The target was a Fic family protein from Bacteroidota.

Target sequence: MFPAARFLQVSMIEFENEILNNLLDKYEKFDSVFLTDIARVHAELLYIHPFREGNGRTARLLLNLMLRKNGWEILDFTKMNEELFEKYIFAVQSASMKNYQPMIEVIELLL

Starting minibinder: MRLTAEEYMLAVFKTLKKFGINDPIIVNGALWILVDEETLVEIVPVGDSLEPTTYKKGETMPKEEFERVKKIIREANQ

The two are predicted to dock like this:
Amino acid sequence: MFPAARFLQVSMIEFENEILNNLLDKYEKFDSVFLTDIARVHAELLYIHPFREGNGRTARLLLNLMLRKNGWEILDFTKMNEELFEKYIFAVQSASMKNYQPMIEVIELLL
Amino acid sequence: MRLTAEEYMLAVFKTLKKFGINDPIIVNGALWILVDEETLVEIVPVGDSLEPTTYKKGETMPKEEFERVKKIIREANQ
């Protein structure tokens, strides 16, 4: 059996404590706080994934559900050209160092 | 990679709950979301892939089946 159960539990606790527990109970407006929080969640879900395929589609669906629930327009990912896609890949990789500013920028460009 | 498939599905579930996205349930490893009165989303691990599917009542899912699934989801969230 691989990996050890205690390491898996710590990883999930870390996600909850560092990401989910820092989210607000409600977002009243689309501002830098909301944008930062959805970017952090989006980037982390893409970074921590265990699947070979389908993670991107699922994470983007979830992001648009979060936007829709808070009354905002959903993002149109068909606007993503090659240059923006490279920024997006970099943004996901940056989450490994807890740097979410690149993902904030990508989301802003898709608004 | 930091999570197992099971942990990732739980992370997705908890994220939905935190943002107040209504009526998510997990049944037999698939995550179901009642998005609105006309829309269901199913997210399921298939092999190494994670597959999201959107169902529209009376289009990609028969009306009778949609209402049955909606009832199951609502009862599970009581």
């Amino acid at each position: 059996m691989f990996p050890a159960a205690r390491f898996l539990q710590v990883s999930m606790i870390e996600f909850e404590n560092e990401i989910l527990n820092n989210l607000l109970d409600k977002y009243e407006k689309f501002d830098s706080v909301f944008l930062t929080d959805i970017a952090r969640v989006h980037a982390e879900l893409l970074y921590i994934h265990p699947f070979r395929e389908g993670n991107g589609r699922t994470a983007r669906l979830l992001l648009n559900l979060m936007l829709r629930k808070n009354g905002w327009e959903i993002l149109d990912f068909t606007k993503m050209n090659e240059e923006l896609f490279e920024k997006y890949i970099f943004a996901v990789q940056s989450a490994s160092m807890k740097n979410y500013q690149p993902m904030i920028e990508v989301i802003e460009l898709l608004l | 990679m930091r999570l197992t498939a099971e942990e990732y599905m739980l992370a997705v579930f908890k994220t939905l709950k935190k943002f107040g996205i209504n009526d998510p349930i997990i049944v037999n490893g698939a995550l179901w979301i009642l998005v609105d009165e006309e829309t269901l989303v199913e997210i399921v691990p298939v092999g190494d892939s994670l597959e999201p599917t959107t169902y529209k009542k009376g289009e990609t899912m028969p009306k009778e089946e949609f209402e049955r699934v909606k009832k199951i989801i609502r009862e599970a969230n009581q």

Structures and outcomes were computed rather than measured, with each effect reflecting how a predicted interface scored.

## Variant 1: F19Y/S49E

Binder F19, in helix 1, lay against target L23, Y27, I38 and M66, while binder S49, in strand 4, grazed target F51. The variant scored far below the starting design, which remained the reference, the best design so far. Y19 hydrogen-bonded to target N70 but lost L23 and I38, and E49 formed a salt bridge with target R52. The new polar contacts may not have repaid the lost hydrophobic packing, though neither swap was tested alone.

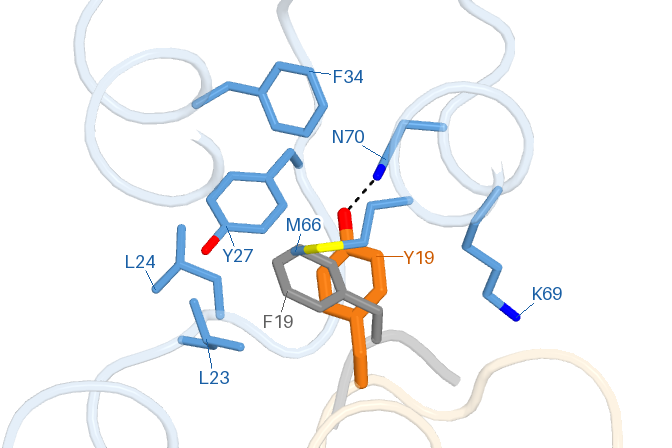
F19Y near target L23, Y27, M66 and N70, with the old side chain gray, the new one orange and target residues blue. Here and below, any dashes link polar atoms that lie close in one sampled model; a bond that most other predictions lack is treated as absent in the text.

## Variant 2: K18G/P52T

Binder K18, in helix 1, touched target L23 and paired with D25; binder P52, in strand 4, rested on target R57. The swaps were predicted to be tolerated, without displacing the reference. G18 made no stable contact, while T52 kept target R57 and hydrogen-bonded to T58. The lysine's salt bridge was perhaps dispensable, or offset by gains elsewhere.

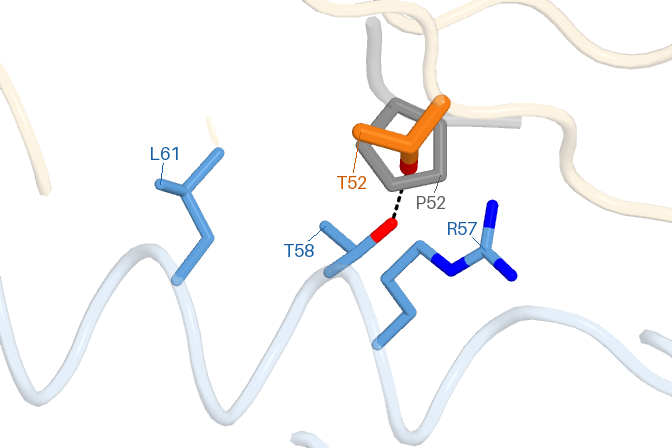
P52T beside target R57, T58 and L61.

## Variant 3: E7D/F19M

In binder helix 1, E7 brushed target L8 and M12, and F19 occupied its largely hydrophobic patch. This variant scored level with the reference and was not kept. D7 still brushed target M12, and M19 retained target L23, Y27 and M66 but not I38. Flexible, nonpolar methionine seemed an adequate substitute in this setting.

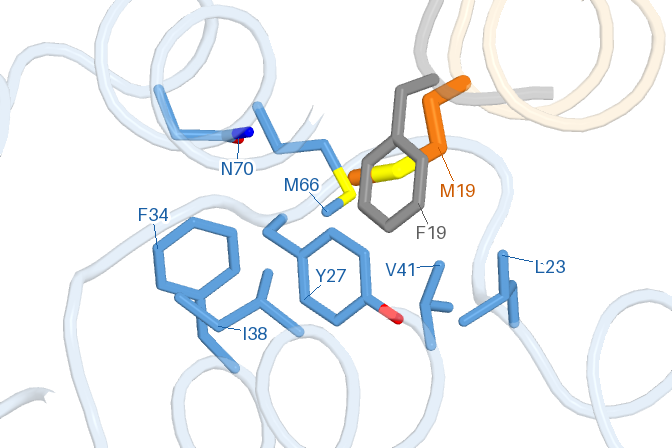
F19M among target L23, Y27, I38 and M66.

## Variant 4: M1E/L16R/D36E

Binder M1, at the N-terminus, touched target P50, binder L16 in helix 1 met target L62, and binder D36 in strand 2 paired with target R68. The combination was expected to be a far weaker binder, and it could not be placed reliably on the target. Putting a charged arginine against target L62 was a plausible cause, but the swaps could not be separated.

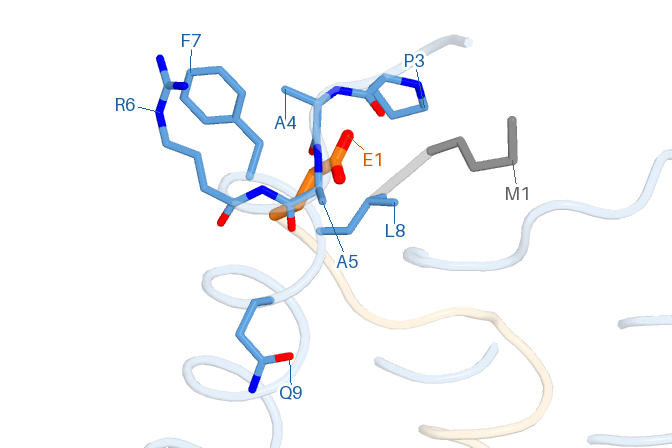
M1E near target residues P3 to Q9, with the variant overlaid on the reference pose.

## Variant 5: I43E/P52G

Binder I43, in strand 3, contacted target T58, next to where binder P52 met target R57. Replacing both was predicted to be severely damaging. No trustworthy binding pose emerged. Glutamate may have been costly to bury against the target helix, and glycine would have removed proline's packing surface and rigidity.

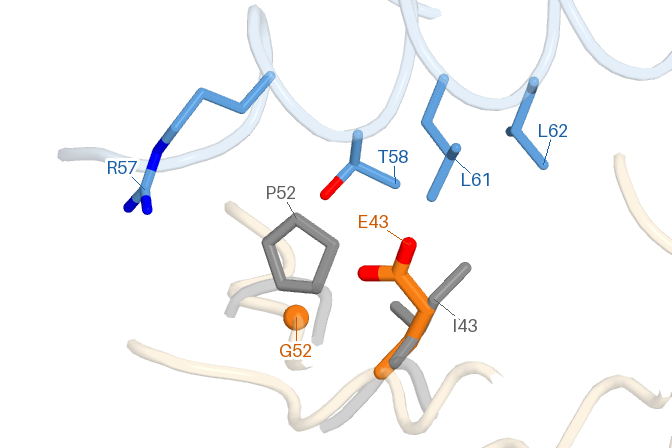
I43E/P52G overlaid on the reference pose, near target R57, T58, L61 and L62.

## Variant 6: E7Q/V12K

Binder E7 and V12, both in helix 1, made only glancing contacts, the latter with target L62. The variant scored far below the reference, and its position on the target was uncertain. Since position 7 had accepted aspartate, the likelier cause was a long, charged lysine facing a target leucine.

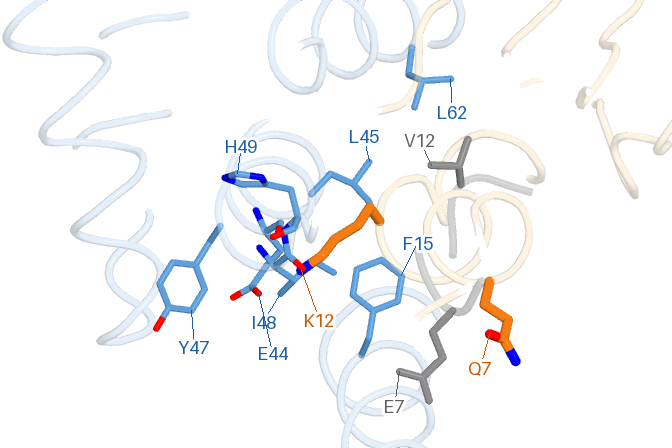
E7Q/V12K overlaid on the reference pose, near target F15, L45 and L62.

## Variant 7: L3V/I43F

Binder L3, in the N-terminal loop, lay against target S11 and I48, and binder I43 against target T58. The score was essentially unchanged, so the reference stayed. V3 touched target H49 and made backbone hydrogen bonds with I48 and H49, while F43 reached target L61 as well as T58. Both positions apparently had room for a different hydrophobic shape.

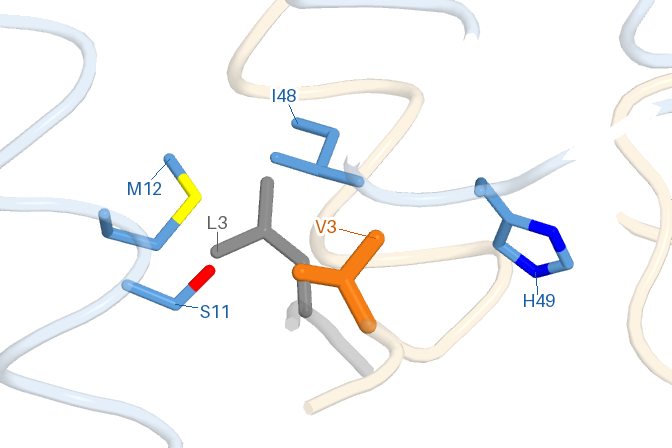
L3V beside target S11, M12, I48 and H49.

## Variant 8: R2K/N22E/V35K

Among the binder's loop residues, R2 skimmed target I48 and N22 had no persistent partner; binder V35, in strand 2, contacted target L65. A weaker binder was expected from these swaps. K2 touched target P50, and E22 paired with target K69. K35 kept target L65 but brought a positive charge near target R68, a repulsion that may have outweighed the new salt bridge.

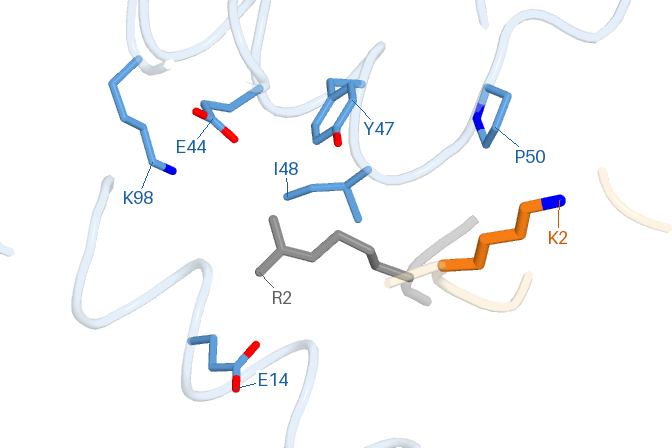
R2K near target Y47, I48 and P50.

## Variant 9: R2K/L50F

Binder R2 again started from its light contact with target I48, and binder L50, in strand 4, lay on target T58. The pair was predicted to be damaging. K2 packed against target I48 and hydrogen-bonded to the Y47 backbone. F50 gained a backbone hydrogen bond to target N55 but left T58, suggesting that the ring fitted this spot less well than leucine.

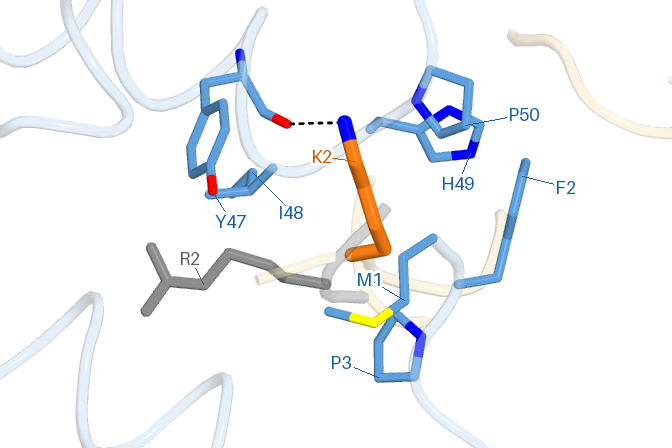
R2K beside target Y47, I48, H49 and P50.

## Variant 10: R2K/N22K

Neither binder loop residue contributed much contact, with R2 just reaching target I48 and N22 lacking a regular partner. This variant scored below the reference. K22 also found no partner, while K2 sat close to target R52. Repulsion was possible, although the original arginine was positive too, so the contacts explained little.

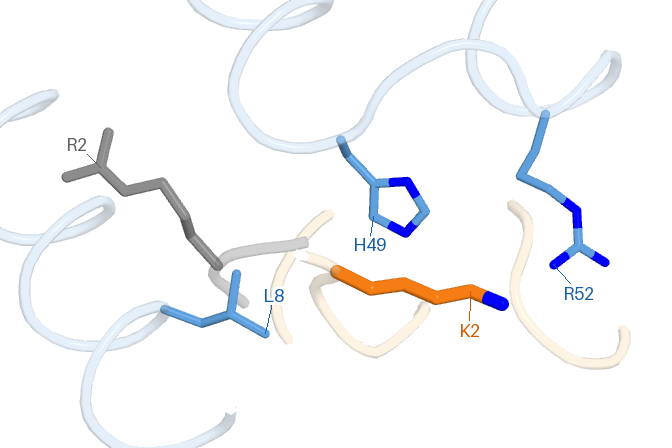
R2K near target L8, H49 and R52, with the reference binder overlaid on the new pose.

## Variant 11: R2K/V69I

The swap at binder R2, on the fringe of target I48, was joined by one at binder V69, which lay in helix 2 without stable target contact. The result was expected to be a stronger binder and became the reference. K2 hydrogen-bonded to the backbone of target H49, and I69 stayed off the interface. Because R2K had also appeared in three lower-scoring variants, it could not simply take the credit; I69 might have helped the binder's own packing.

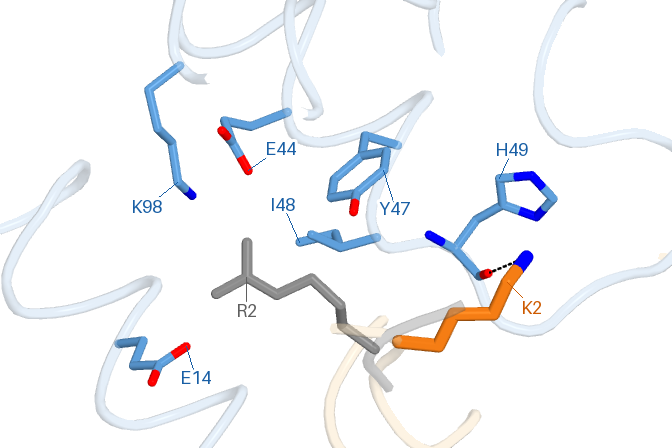
R2K beside target Y47, I48 and H49.

## Variant 12: V12K/K14L

In the new reference, binder V12 packed against target L62, while binder K14, on the same helix, touched target M12 and L20 and paired with E16. The swaps were predicted to be highly damaging, leaving no dependable pose. L14 could not have kept the salt bridge, but a repeat of this outcome with V12K pointed to charge being poorly accepted at position 12.

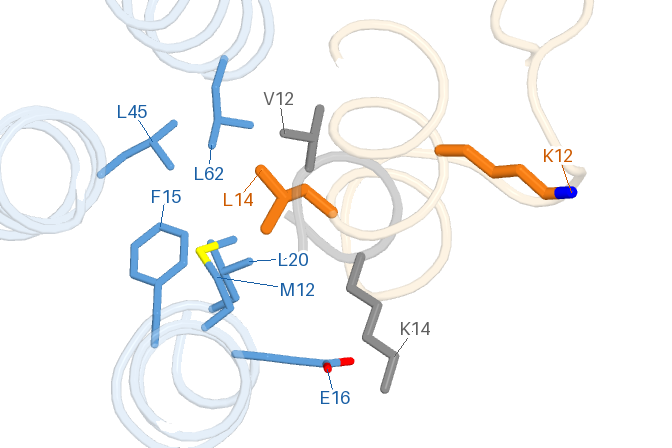
V12K/K14L near target M12, E16, L20 and L62.

## Variant 13: T4I/P52S

Binder T4, in the N-terminal loop, grazed target P50, and binder P52 covered target R57 and T58. The score fell far below that of the reference. I4 met target L8 and Q9, S52 only skimmed target R57 and L61, and binder L3 and Y8 lost target I48 and H49, respectively. As threonine had been tolerated at position 52, serine was perhaps too small, though disturbance near the N-terminus could also have been responsible.

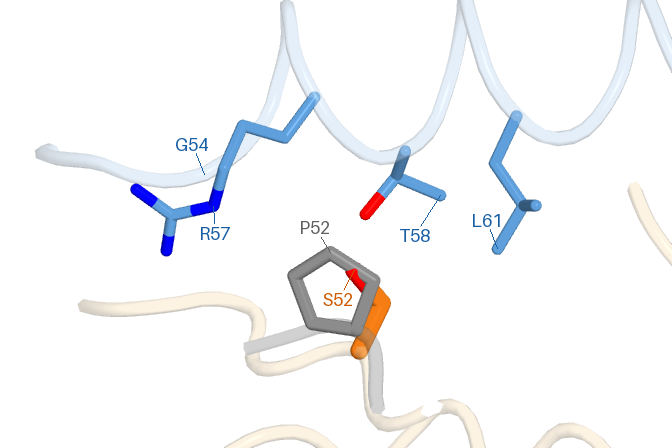
P52S near target G54, R57, T58 and L61.

## Variant 14: Y8F/E42R/P45V

Binder Y8, in helix 1, hydrogen-bonded to the backbone of target L45 and contacted L45 and I48 through F51. In binder strand 3, E42 had no lasting contact and P45 touched target F51. These swaps were predicted to be advantageous, and all three entered the reference. F8 retained target L45, P50 and F51, V45 kept target F51, and R42 remained unengaged. The contacts did not explain the gain, although valine generally suits a strand better than proline.

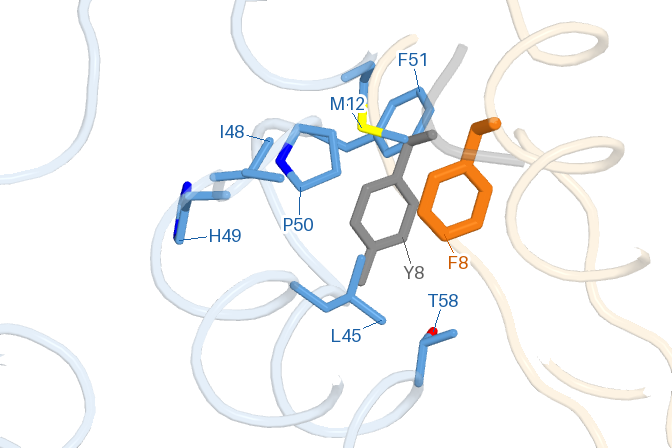
Y8F among target L45, H49, P50 and F51.

## Variant 15: F8M/F19M

Binder F8 sat against target L45, P50 and F51, while binder F19 now spanned target L23, Y27, F34, D37, I38, V41 and M66. With both rings replaced, the variant was expected to be a much weaker binder. The pose shifted, M8 kept only target F51, and M19 touched just target L62 and M66. F19M had been tolerated earlier, so losing the ring at position 8, or both rings together, was the likelier cause.

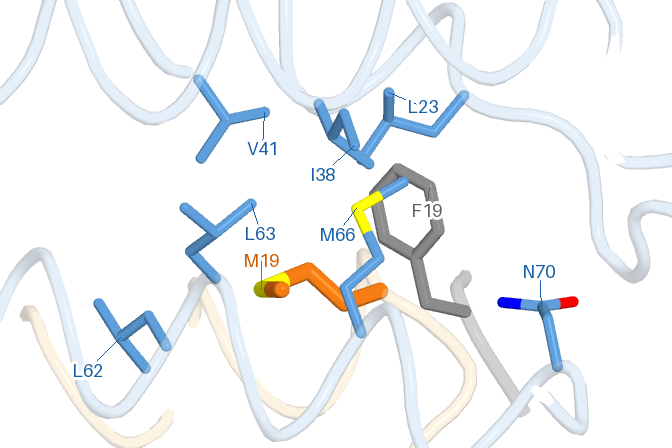
F19M near target L23, I38, V41, L62 and M66.

## Variant 16: F8Y/P24N

Binder F8 contacted target L45, P50 and F51, whereas binder P24, in strand 1, had no consistent target partner. This variant scored above the reference and replaced it. The restored Y8 added packing with target H49 and a hydrogen bond to N55, and binder L3 regained target I48. N24 stayed clear of the target. The hydroxyl may have helped here, but position 8 had now changed in both directions in improved variants, so the accompanying swaps may have mattered more.

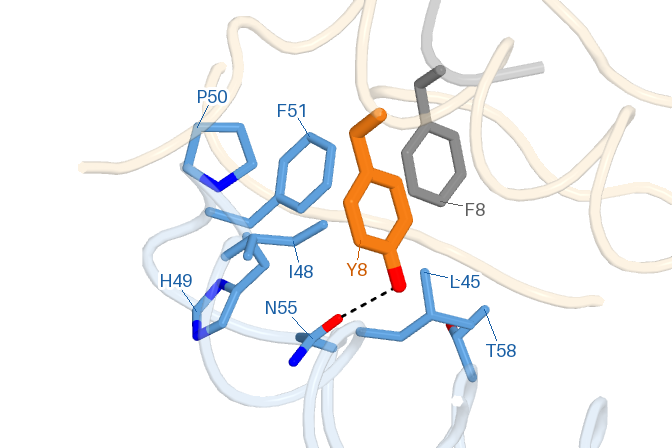
F8Y among target L45, H49, P50, F51 and N55.

## The resulting design

Variant 16 was the best overall, carrying R2K/P24N/E42R/P45V/V69I. It scored far above the starting design, and its interface was predicted with confidence.

Final sequence: MKLTAEEYMLAVFKTLKKFGINDNIIVNGALWILVDEETLVRIVVVGDSLEPTTYKKGETMPKEEFERIKKIIREANQ

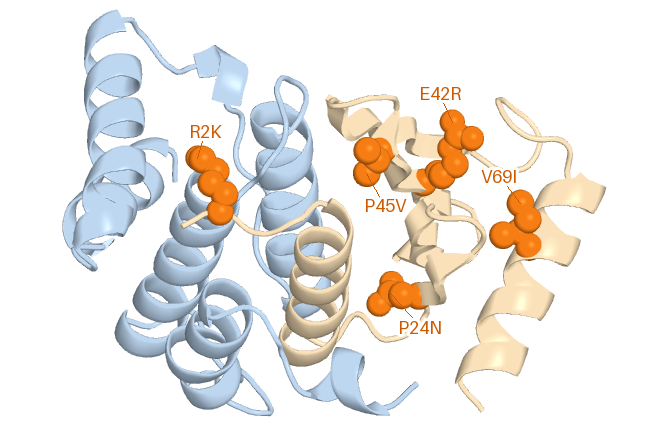
The final complex, with the target pale blue, the binder pale orange and side chains that differ from the start as orange spheres.

The predictions favored an interface built around binder helix 1. This meant an aromatic residue at position 8 against target L45, P50 and F51, nonpolar V12 and L16 against target L62, and F19 across the patch around target L23, Y27, I38 and M66. On the binder's strands, they favored valine at 35 by target L65, isoleucine or phenylalanine at 43 and leucine at 50 by target T58, and proline or threonine at 52 by target R57. Binder K14, K18, D36, D48 and E51 supplied salt bridges to target E16, D25, R68, R52 and R57, respectively, though those from K18 and E51 appeared dispensable.

With the caveat that every swap was tested in combination, the predictions argued against charge at binder positions 12, 16, 35 and 43, tyrosine at 19, glycine or serine at 52, and removing both aromatic anchors at once.